The starting design was an antibody Fv directed at a DUF3077 domain-containing protein from the Pseudomonas aeruginosa group. All structures and binding outcomes described here were computed, and none was measured experimentally.

Target sequence: MKDITTSEYSFDTCGEASKRQLLLSVKQGIDALDALENAVFLIGSAKEPIFSAAMGEQPLEHNPAWLVHHALQTAEAVIYGVIAGMEDKKEGSK

Starting design: VH: EVKLEESGGGLVQPGGSMKLSCVASGFNPIKLIYNWVRQSPEKGLEWVAEIEEDFLTEVTYYAESVKGRFTISSDKSKRSVYLQMNNLRAEDTGIYFCSLERLNRWYWGQGTLVTVSS VL: QAVVTQESALTTSPGETVTLTCRSSTGDVLSGYQVNWVQEKPDHLFTGLIGGTSIRNPGVPARFSGSLIGDKAALTITGAQTDDEAIYFCALWAGNEYVFGGGTKLTVL

Co-folded model of the target and the binder:
């Protein structure tokens, strides 16, 4: 586990759609366990407003909905960086 | 290791139809972008079509030269992507490659030859 | 209609550093653009090298690196080897389609 680190993974399309430009990147070399703990935090934070909307307490739309979407997108990207790092280590050890 | 194996090419007359297949393996299914790319002596490498697979959505794109004649599709359960080619023309002749974009990395198959000739 | 331009041919020697470039007719190649580099060897054997601007595919030797230089994308081979003799294509997304360059034939003498 401590020998596994993230690989670079770029995400979050921005600007002109015709360019498919990616704004954010998961940094290469982050400890996989630390990265995954951050992903869990992001997912946990996103669950709260979703649950509140499901219970009828607060609607989830417009800016709050986009923040939840971005938190989940970021968590997903972090996990992809860890997966890529694990796959890259397997190829390098071959 | 990511592997892509194309099949279905061959000789076909102008106006005919053909369906290409690509079987993908060696990875867990996460967000995937499949492409068909063709190579000919006259035009070099030419992108043909793309299908972006996510859990609830599929988005397709086509080169202008093939719109209305070609259809890209996929079958997630078989890890397969297809290219249905209708109303084929001589200029569609080439080697057709399946490629996969996964985790910002781009993988290629070995190609299948399509010859459109009388 | 976007056009991607590459050097048609380059010659280098074993051990030398060589840089291939990739220019878009739609404007500068900027940070975050998804520039892909692929190597073609005989007979039509394509190997993906770089995704995004600089992300190396697994198993690709470290001597291959992707970057931006000025207004162009670049593929640099640091310490070229004789088996790097190949045709190198770049591609980028432009207006609902990928556009490939014409390819650079690299000769290593």
């Amino acid at each position: 586990m401590k020998d596994i680190t993230t690989s670079e993974y770029s995400f979050d399309t921005c600007g002109e759609a015709s360019k498919r430009q990616l704004l954010l990147s998961v940094k290469q070399g982050i400890d996989a366990l630390d990265a995954l703990e951050n992903a869990v935090f992001l997912i946990g934070s996103a669950k709260e407003p979703i649950f509140s909307a499901a219970m009828g307490e607060q609607p989830l739309e417009h800016n709050p909905a986009w923040l939840v979407h971005h938190a989940l997108q970021t968590a997903e990207a972090v996990i992809y960086g860890v997966i890529a790092g694990m796959e890259d280590k397997k190829e390098g050890s071959k | 290791e990511v592997k892509l194996e194309e099949s279905g090419g061959g000789l076909v007359q102008p106006g005919g139809s053909m369906k290409l297949s690509c079987v993908a393996s060696g990875f867990n299914p996460i967000k995937l972008i499949y492409n068909w790319v063709r190579q000919s002596p006259e035009k070099g490498l030419e992108w043909v079509a793309e299908i972006e697979e996510d859990f609830l959505t599929e988005v397709t794109y086509y080169a202008e030269s093939v719109k209305g004649r070609f259809t890209i599709s996929s079958d997630k359960s078989k890890r397969s992507v297809y290219l249905q080619m209708n109303n084929l023309r001589a200029e569609d002749t080439g080697i057709y490659f399946c490629s996969l974009e996964r985790l910002n990395r781009w993988y290629w198959g070995q190609g299948t030859l399509v010859t459109v000739s009388s | 209609q976007a056009v991607v331009t590459q050097e048609s041919a380059l010659t280098t020697s074993p051990g030398e550093t060589v840089t291939l470039t990739c220019r878009s007719s739609t404007g500068d190649v900027l940070s975050g653009y998804q520039v892909n580099w692929v190597q073609e060897k005989p007979d039509h054997l394509f190997t993906g090298l770089i995704g995004g601007t600089s992300i190396r595919n697994p198993g690709v030797p470290a001597r291959f690196s992707g970057s931006l230089i000025g207004d162009k994308a670049a593929l640099t081979i640091t310490g070229a080897q004789t088996d790097d003799e190949a045709i190198y294509f770049c591609a980028l997304w432009a207006g609902n389609e990928y556009v490939f360059g014409g390819g650079t034939k690299l000769t290593v003498l």

Binder residues are labelled HC (heavy chain) or LC (light chain), and unlabelled residues belong to the target. Numbering is sequential along each chain and follows no antibody scheme.

The heavy chain met a helical face of the target. HC Ile30 packed on Tyr80, HC Leu103 lay against Tyr9, Tyr80 and Ala84, and HC Arg102 and HC Arg105 formed salt bridges with Glu87 and Asp88, respectively. Nearby, HC Asn104 engaged the strand at Tyr9 and Ser10. The light chain followed the segment from Ser18 to Leu22, mainly through CDR-L1, while HC Glu50 and LC Trp93 both contacted Arg20. In CDR-L2, LC Ile55 rested on Glu8 and LC Pro58 on Glu91.

Each mutant was built on, and compared with, the best design up to that point, termed the parent sequence.

## Mutant 1: HC E53Q, HC R102Y and LC Y98L

HC Arg102 in CDR-H3 had paired with Glu87, HC Glu53 in CDR-H2 had no stable contact, and LC Tyr98 in CDR-L3 only grazed Arg20. With all three replaced, predicted affinity was higher, and this mutant became the parent sequence.

HC Tyr102 both hydrogen-bonded to Glu87 and packed against it, whereas HC Gln53 and LC Leu98 made no lasting contact. Elsewhere, HC Asn28 gained a hydrogen bond to Glu87, LC Asn96 packed on Ser18, and HC Asp54 approached the like-charged Glu76. HC Leu103 left Tyr9, and backbone hydrogen bonds from LC Ser31 to Gln21 and LC Gly95 to Ser18 disappeared. Tyrosine may have suited Glu87 by combining a polar tip with a broad ring, but no single mutation could be credited.

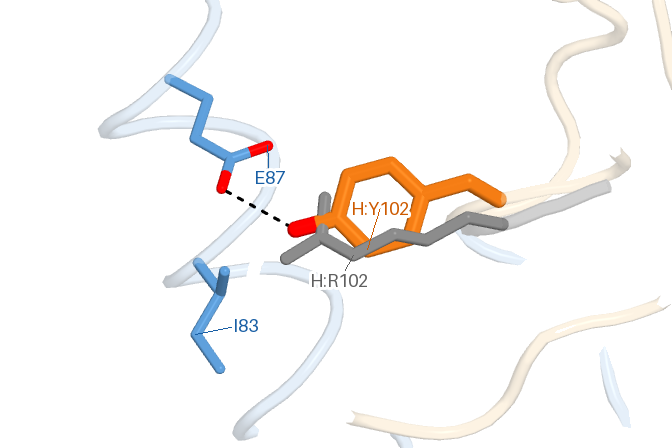
HC R102Y is shown with target Ile83 and Glu87, with the old side chain in gray, the new one in orange and target residues in blue. Each close-up shows one of several predicted models, with close polar atoms joined by dashes; the text follows the consensus of the predictions, so the two can differ.

## Mutant 2: LC S31R

LC Ser31 in CDR-L1 now touched Gln21 only lightly. The modelled interaction became weaker with arginine, and the parent sequence was kept.

LC Arg31 merely brushed Lys19 and Gln21. The hydrogen bonds from LC Gly32 to Leu22 and LC Gln34 to Arg20 were lost, as was the packing of LC Asn96 on Ser18. A long cation may have unsettled the loop beside this already basic stretch of the target.

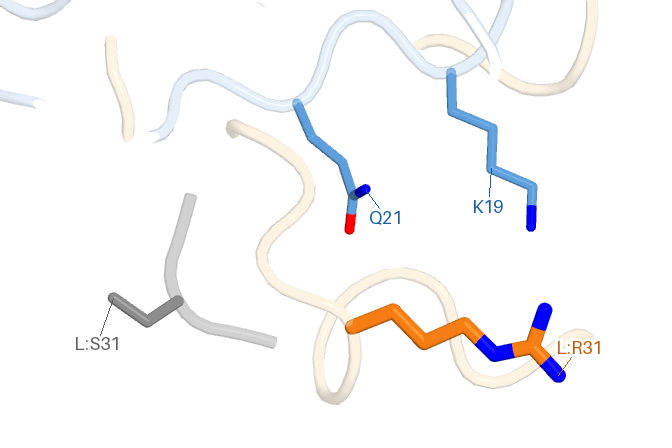
LC S31R is shown with target Lys19 and Gln21, with the old binder superimposed on the new pose.

## Mutant 3: HC L103R

HC Leu103 in CDR-H3 packed on Tyr80, Ile83 and Ala84. Its replacement by arginine was strongly disfavored by the calculation and was discarded.

The complex could not be placed with confidence, so no new contacts were assigned. The three target residues formed a largely nonpolar patch, where burying a long, charged side chain would probably have been costly.

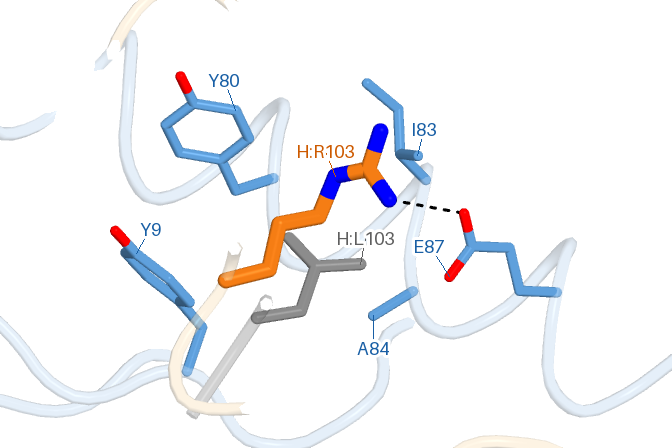
HC L103R is shown with target Tyr9, Tyr80, Ile83, Ala84 and Glu87.

## Mutant 4: HC L103V

The same leucine, spanning Tyr80, Ile83 and Ala84, was changed to valine. Predicted affinity was lower, and leucine was retained.

HC Val103 reached only Ala84. Taken with the arginine result, this suggested that the site needed both nonpolar character and enough length to cover the patch.

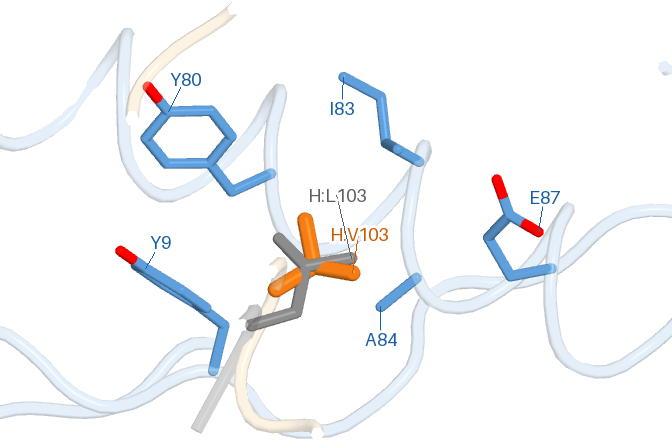
HC L103V is shown with target Tyr9, Tyr80, Ile83, Ala84 and Glu87.

## Mutant 5: HC P29E

HC Pro29 in CDR-H1 had no persistent contact with the target. The calculation favored glutamate, and the mutation was carried forward.

HC Glu29 made no stable contact either, so the contacts did not explain the gain. Removing proline's backbone constraint may have let the loop settle differently.

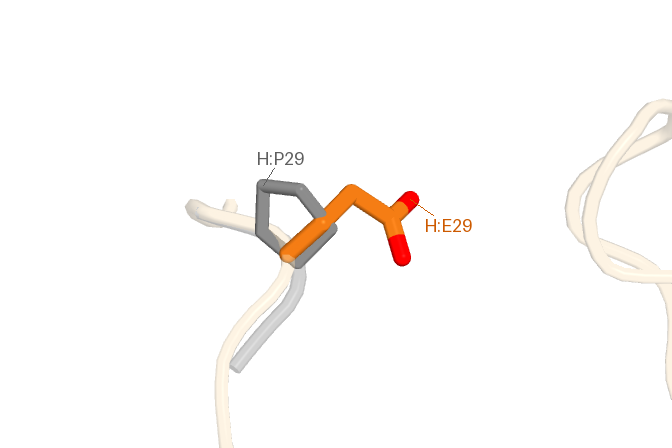
HC P29E is shown with no target residue close enough to be drawn.

## Mutant 6: HC N28L

HC Asn28, the adjacent residue in CDR-H1, was hydrogen-bonded to Glu87. Leucine made the modelled interaction stronger, and this mutant became the parent sequence.

HC Leu28 gave up the hydrogen bond and packed on Ile83, which HC Leu103 ceased to contact. Covering a nonpolar side chain was plausibly worth more than a polar bond that competed with water, particularly as HC Tyr102 still engaged Glu87.

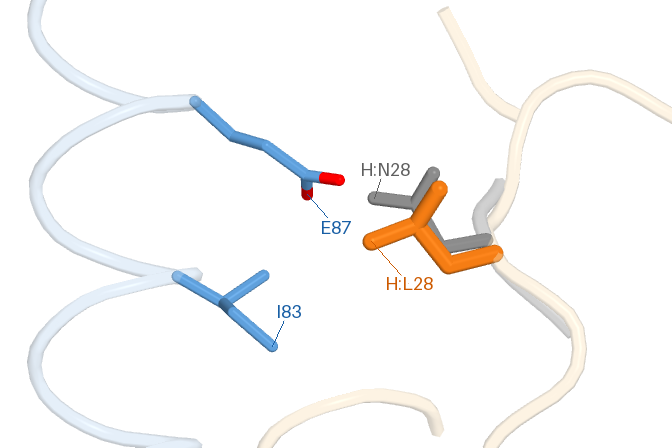
HC N28L is shown with target Ile83 and Glu87.

## Mutant 7: LC Y33G

LC Tyr33 in CDR-L1 packed on Lys19 and Gln21. Changing it to glycine lowered predicted affinity, so the tyrosine stayed.

LC Gly33 kept only a marginal contact with Gln21, and LC Thr26 lost its hydrogen bond to Lys19. The ring had probably supported these long, flexible target side chains, and glycine may also have loosened the loop.

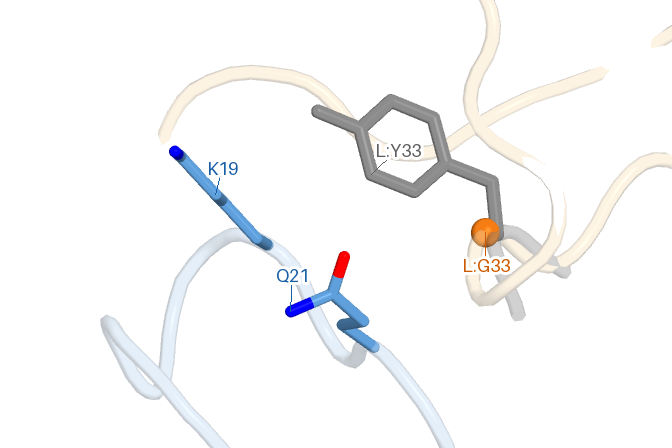
LC Y33G is shown with target Lys19 and Gln21.

## Mutant 8: LC L30K

LC Leu30 in CDR-L1 made glancing contact with Gln21. Lysine left the modelled interaction essentially unchanged and was not adopted.

LC Lys30 had no steady partner on the target, consistent with a peripheral position that contributed little.

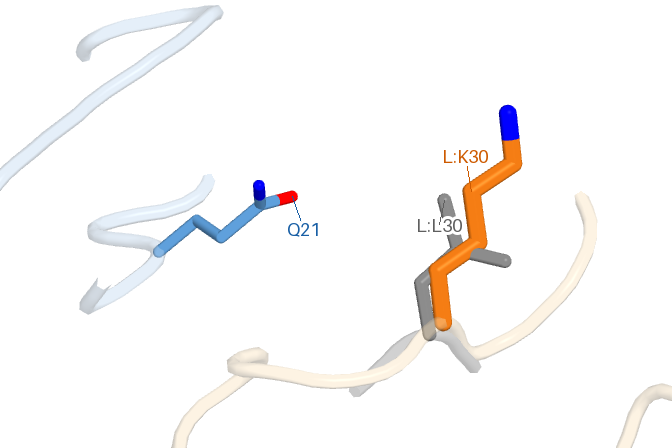
LC L30K is shown with target Gln21.

## Mutant 9: HC N104H, LC A94L and LC G95D

HC Asn104 in CDR-H3 packed on Tyr9 and hydrogen-bonded to the Ser10 backbone, while LC Ala94 and LC Gly95 in CDR-L3 skimmed Ser18. Predicted affinity was about the same after the three mutations, and the parent sequence stood.

HC His104 preserved both contacts and added packing on Ser10. LC Leu94 grazed Ser18 and Lys19, and LC Asp95 formed a backbone hydrogen bond with Ser18 and a salt bridge with Lys19. HC Glu52 paired with Arg20, and hydrogen bonds appeared from HC Arg105 to Ser7 and LC Trp93 to the Ser18 backbone. Against this, HC Lys31 lost its packing on Tyr80 and LC Gln34 its bond to Arg20. These losses, or the cost of shedding water from polar groups, may have offset the gains.

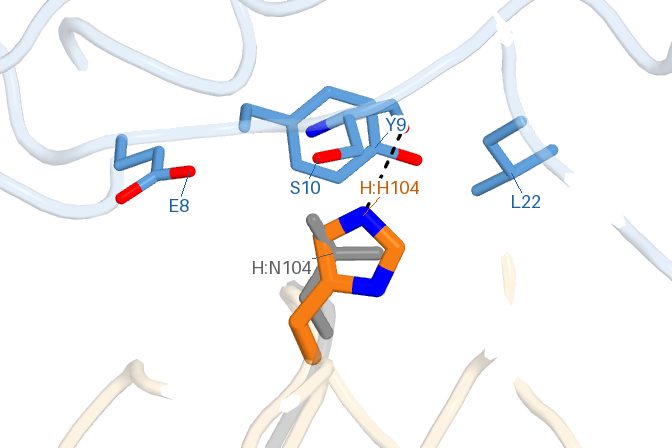
HC N104H is shown with target Glu8, Tyr9, Ser10 and Leu22.

## Mutant 10: HC N104Q

HC Asn104, the partner of Tyr9 and Ser10, was next changed alone, to glutamine. The calculation showed no clear preference, and asparagine remained.

HC Gln104 packed on both residues and kept the bond to the Ser10 backbone. HC Leu103 regained Ile83, and HC Arg105 bonded to Ser7. Asparagine, histidine and glutamine all made the bond to Ser10, which may explain the tolerance at this position.

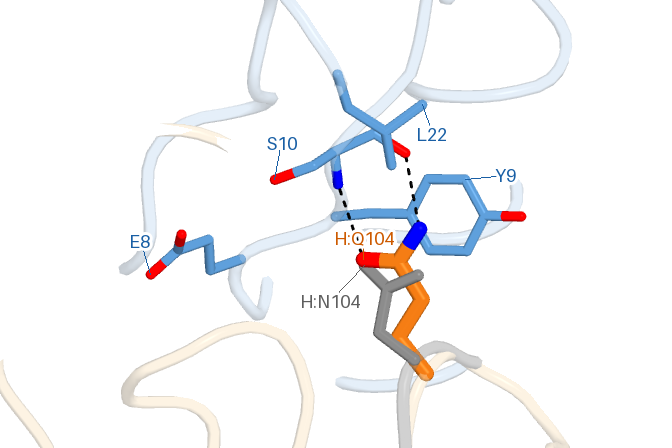
HC N104Q is shown with target Glu8, Tyr9, Ser10 and Leu22.

## Mutant 11: HC F55N, LC G32D and LC G95I

LC Gly32 in CDR-L1 shared a backbone hydrogen bond with Leu22. HC Phe55 in CDR-H2 lightly touched Glu76 and Tyr80, as LC Gly95 did Ser18. The modelled interaction was much weaker in the triple mutant, which was set aside.

LC Asp32 packed on Gln21 but lacked the bond to Leu22. HC Asn55 had no stable contact, and LC Ile95 still only grazed Ser18. LC Thr26 lost Lys19 and LC Tyr33 lost Gln21, although HC Asp54 no longer lay close to Glu76. A side chain at LC position 32 may have obstructed the close approach of the two backbones, but its effect was not isolated.

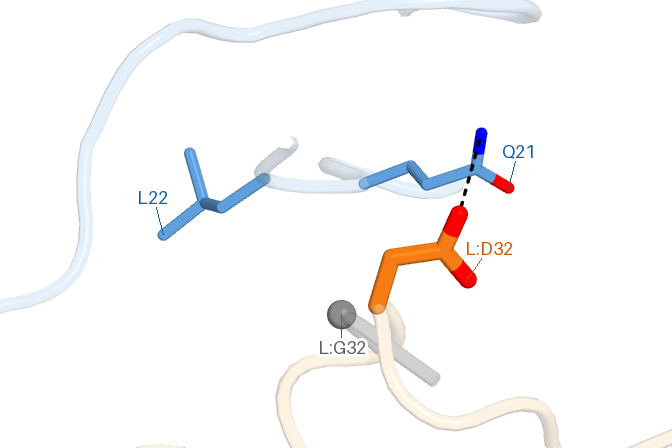
LC G32D is shown with target Gln21 and Leu22.

## Mutant 12: LC S31Q

In the current parent sequence, LC Ser31 again hydrogen-bonded to Gln21 through its backbone. Glutamine made no appreciable difference to predicted affinity and was not carried forward.

LC Gln31 kept this bond, which required no particular side chain. The earlier penalty for arginine therefore seemed to reflect its charge or greater bulk.

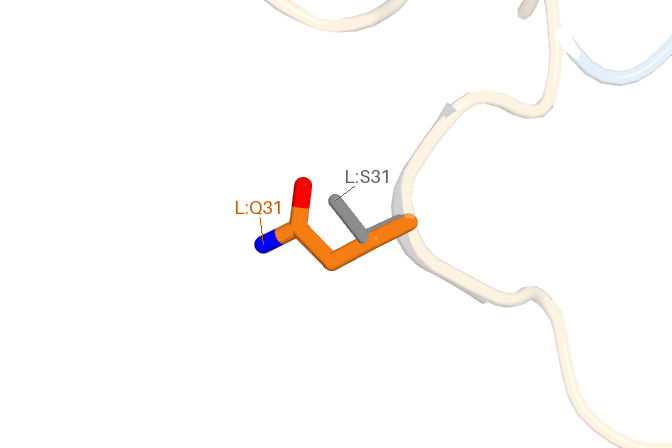
LC S31Q is shown with no target residue near enough to be drawn.

## Mutant 13: LC G32L, LC Q34D and LC S54N

In CDR-L1, LC Gly32 bonded to the Leu22 backbone, while LC Gln34 bonded to the Arg20 backbone and packed on Leu22. LC Ser54 in CDR-L2 just reached Glu8. Predicted affinity fell sharply with these mutations, and none was kept.

LC Leu32 made no steady contact. LC Asp34 packed on Arg20 and Leu22 and formed a salt bridge with Arg20, and LC Asn54 hydrogen-bonded to Glu8. HC Glu50 switched from Arg20 to Lys19, HC Glu101 paired with Arg20, and HC Tyr61 packed on Lys19, which LC Thr26 and LC Tyr33 both lost. The new salt bridges apparently did not compensate for this rearrangement. Loss of the glycine was again a plausible cause, though not separable from the other mutations.

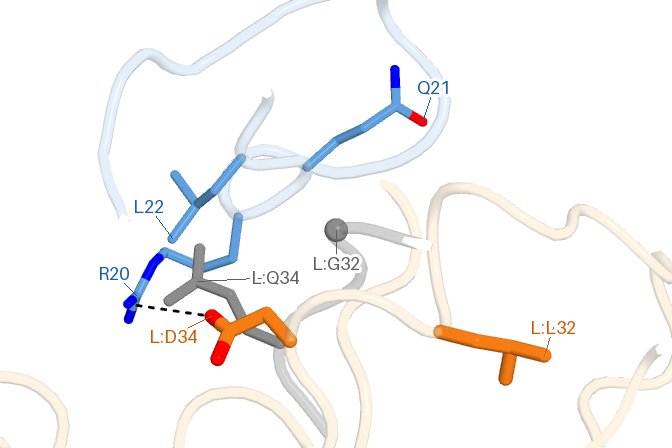
LC Q34D and LC G32L are shown with target Arg20, Gln21 and Leu22.

## Mutant 14: LC S54T

LC Ser54, in marginal contact with Glu8, was changed to threonine. The calculation rated the two about equally, leaving the parent sequence in place.

LC Thr54 touched Glu8 just as lightly, so the added methyl group appeared to find little to pack against.

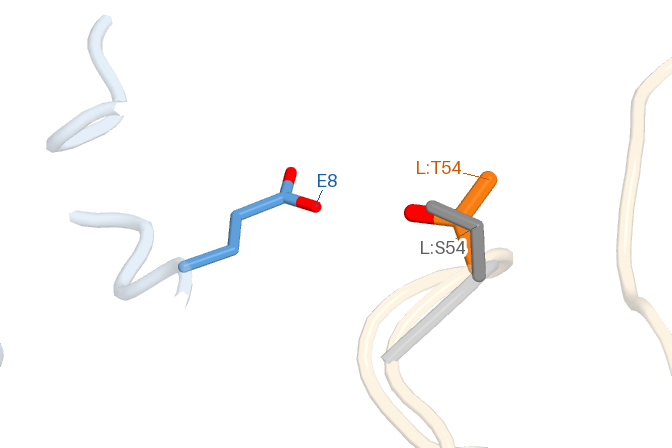
LC S54T is shown with target Glu8.

## Mutant 15: LC Q34V

LC Gln34 bonded to the Arg20 backbone and packed on Leu22. With valine, the modelled interaction held about level, and glutamine was retained.

LC Val34 kept the packing but not the hydrogen bond, while LC Thr53 gained a bond to Ser10. The bond to Arg20 thus seemed dispensable or readily compensated, as in mutant 9.

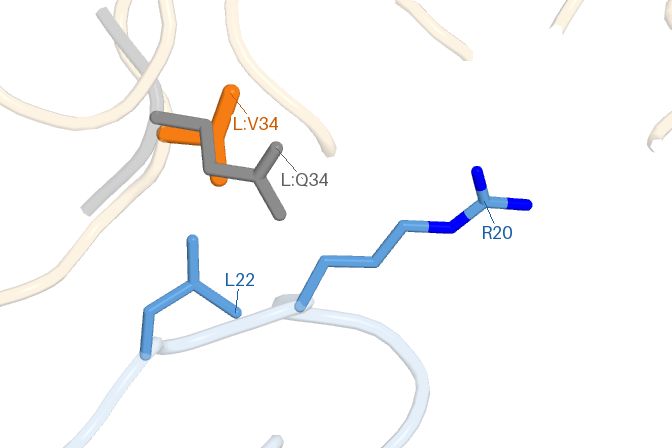
LC Q34V is shown with target Arg20 and Leu22.

## Final design and target preferences

The best design was mutant 6, carrying HC N28L, HC P29E, HC E53Q, HC R102Y and LC Y98L. Its predicted affinity was far higher than that of the starting design, and its interface was modelled with confidence.

Final design: VH: EVKLEESGGGLVQPGGSMKLSCVASGFLEIKLIYNWVRQSPEKGLEWVAEIEQDFLTEVTYYAESVKGRFTISSDKSKRSVYLQMNNLRAEDTGIYFCSLEYLNRWYWGQGTLVTVSS VL: QAVVTQESALTTSPGETVTLTCRSSTGDVLSGYQVNWVQEKPDHLFTGLIGGTSIRNPGVPARFSGSLIGDKAALTITGAQTDDEAIYFCALWAGNELVFGGGTKLTVL

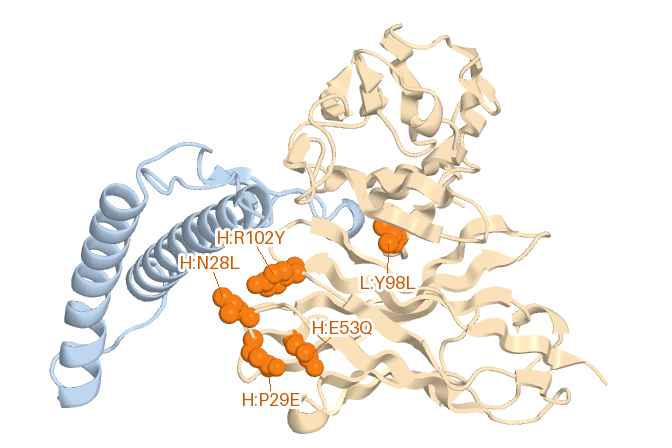
The final complex is shown with the target in pale blue, the binder in pale orange and side chains that differ from the start as orange spheres.

On the helical face, the predictions favored nonpolar coverage of Tyr80, Ile83 and Ala84, with leucine at HC positions 28 and 103 alongside HC Ile30. Tyrosine at HC position 102 suited Glu87, although it was favored only as part of a triple mutant. At the strand, HC position 104 accepted polar side chains able to bond to the Ser10 backbone. The salt bridges from HC Glu50 to Arg20 and HC Arg105 to Asp88 were present in the final design but were never tested directly.

Along Lys19 to Leu22, the predictions favored an aromatic ring at LC position 33, a neutral polar residue at LC position 31 and, less certainly, glycine at LC position 32. LC positions 30, 34 and 54 tolerated the single mutations tried. The calculation disfavored a charged or shortened side chain at HC position 103, arginine at LC position 31, and combinations that displaced CDR-L1 from the target backbone, even when new salt bridges formed.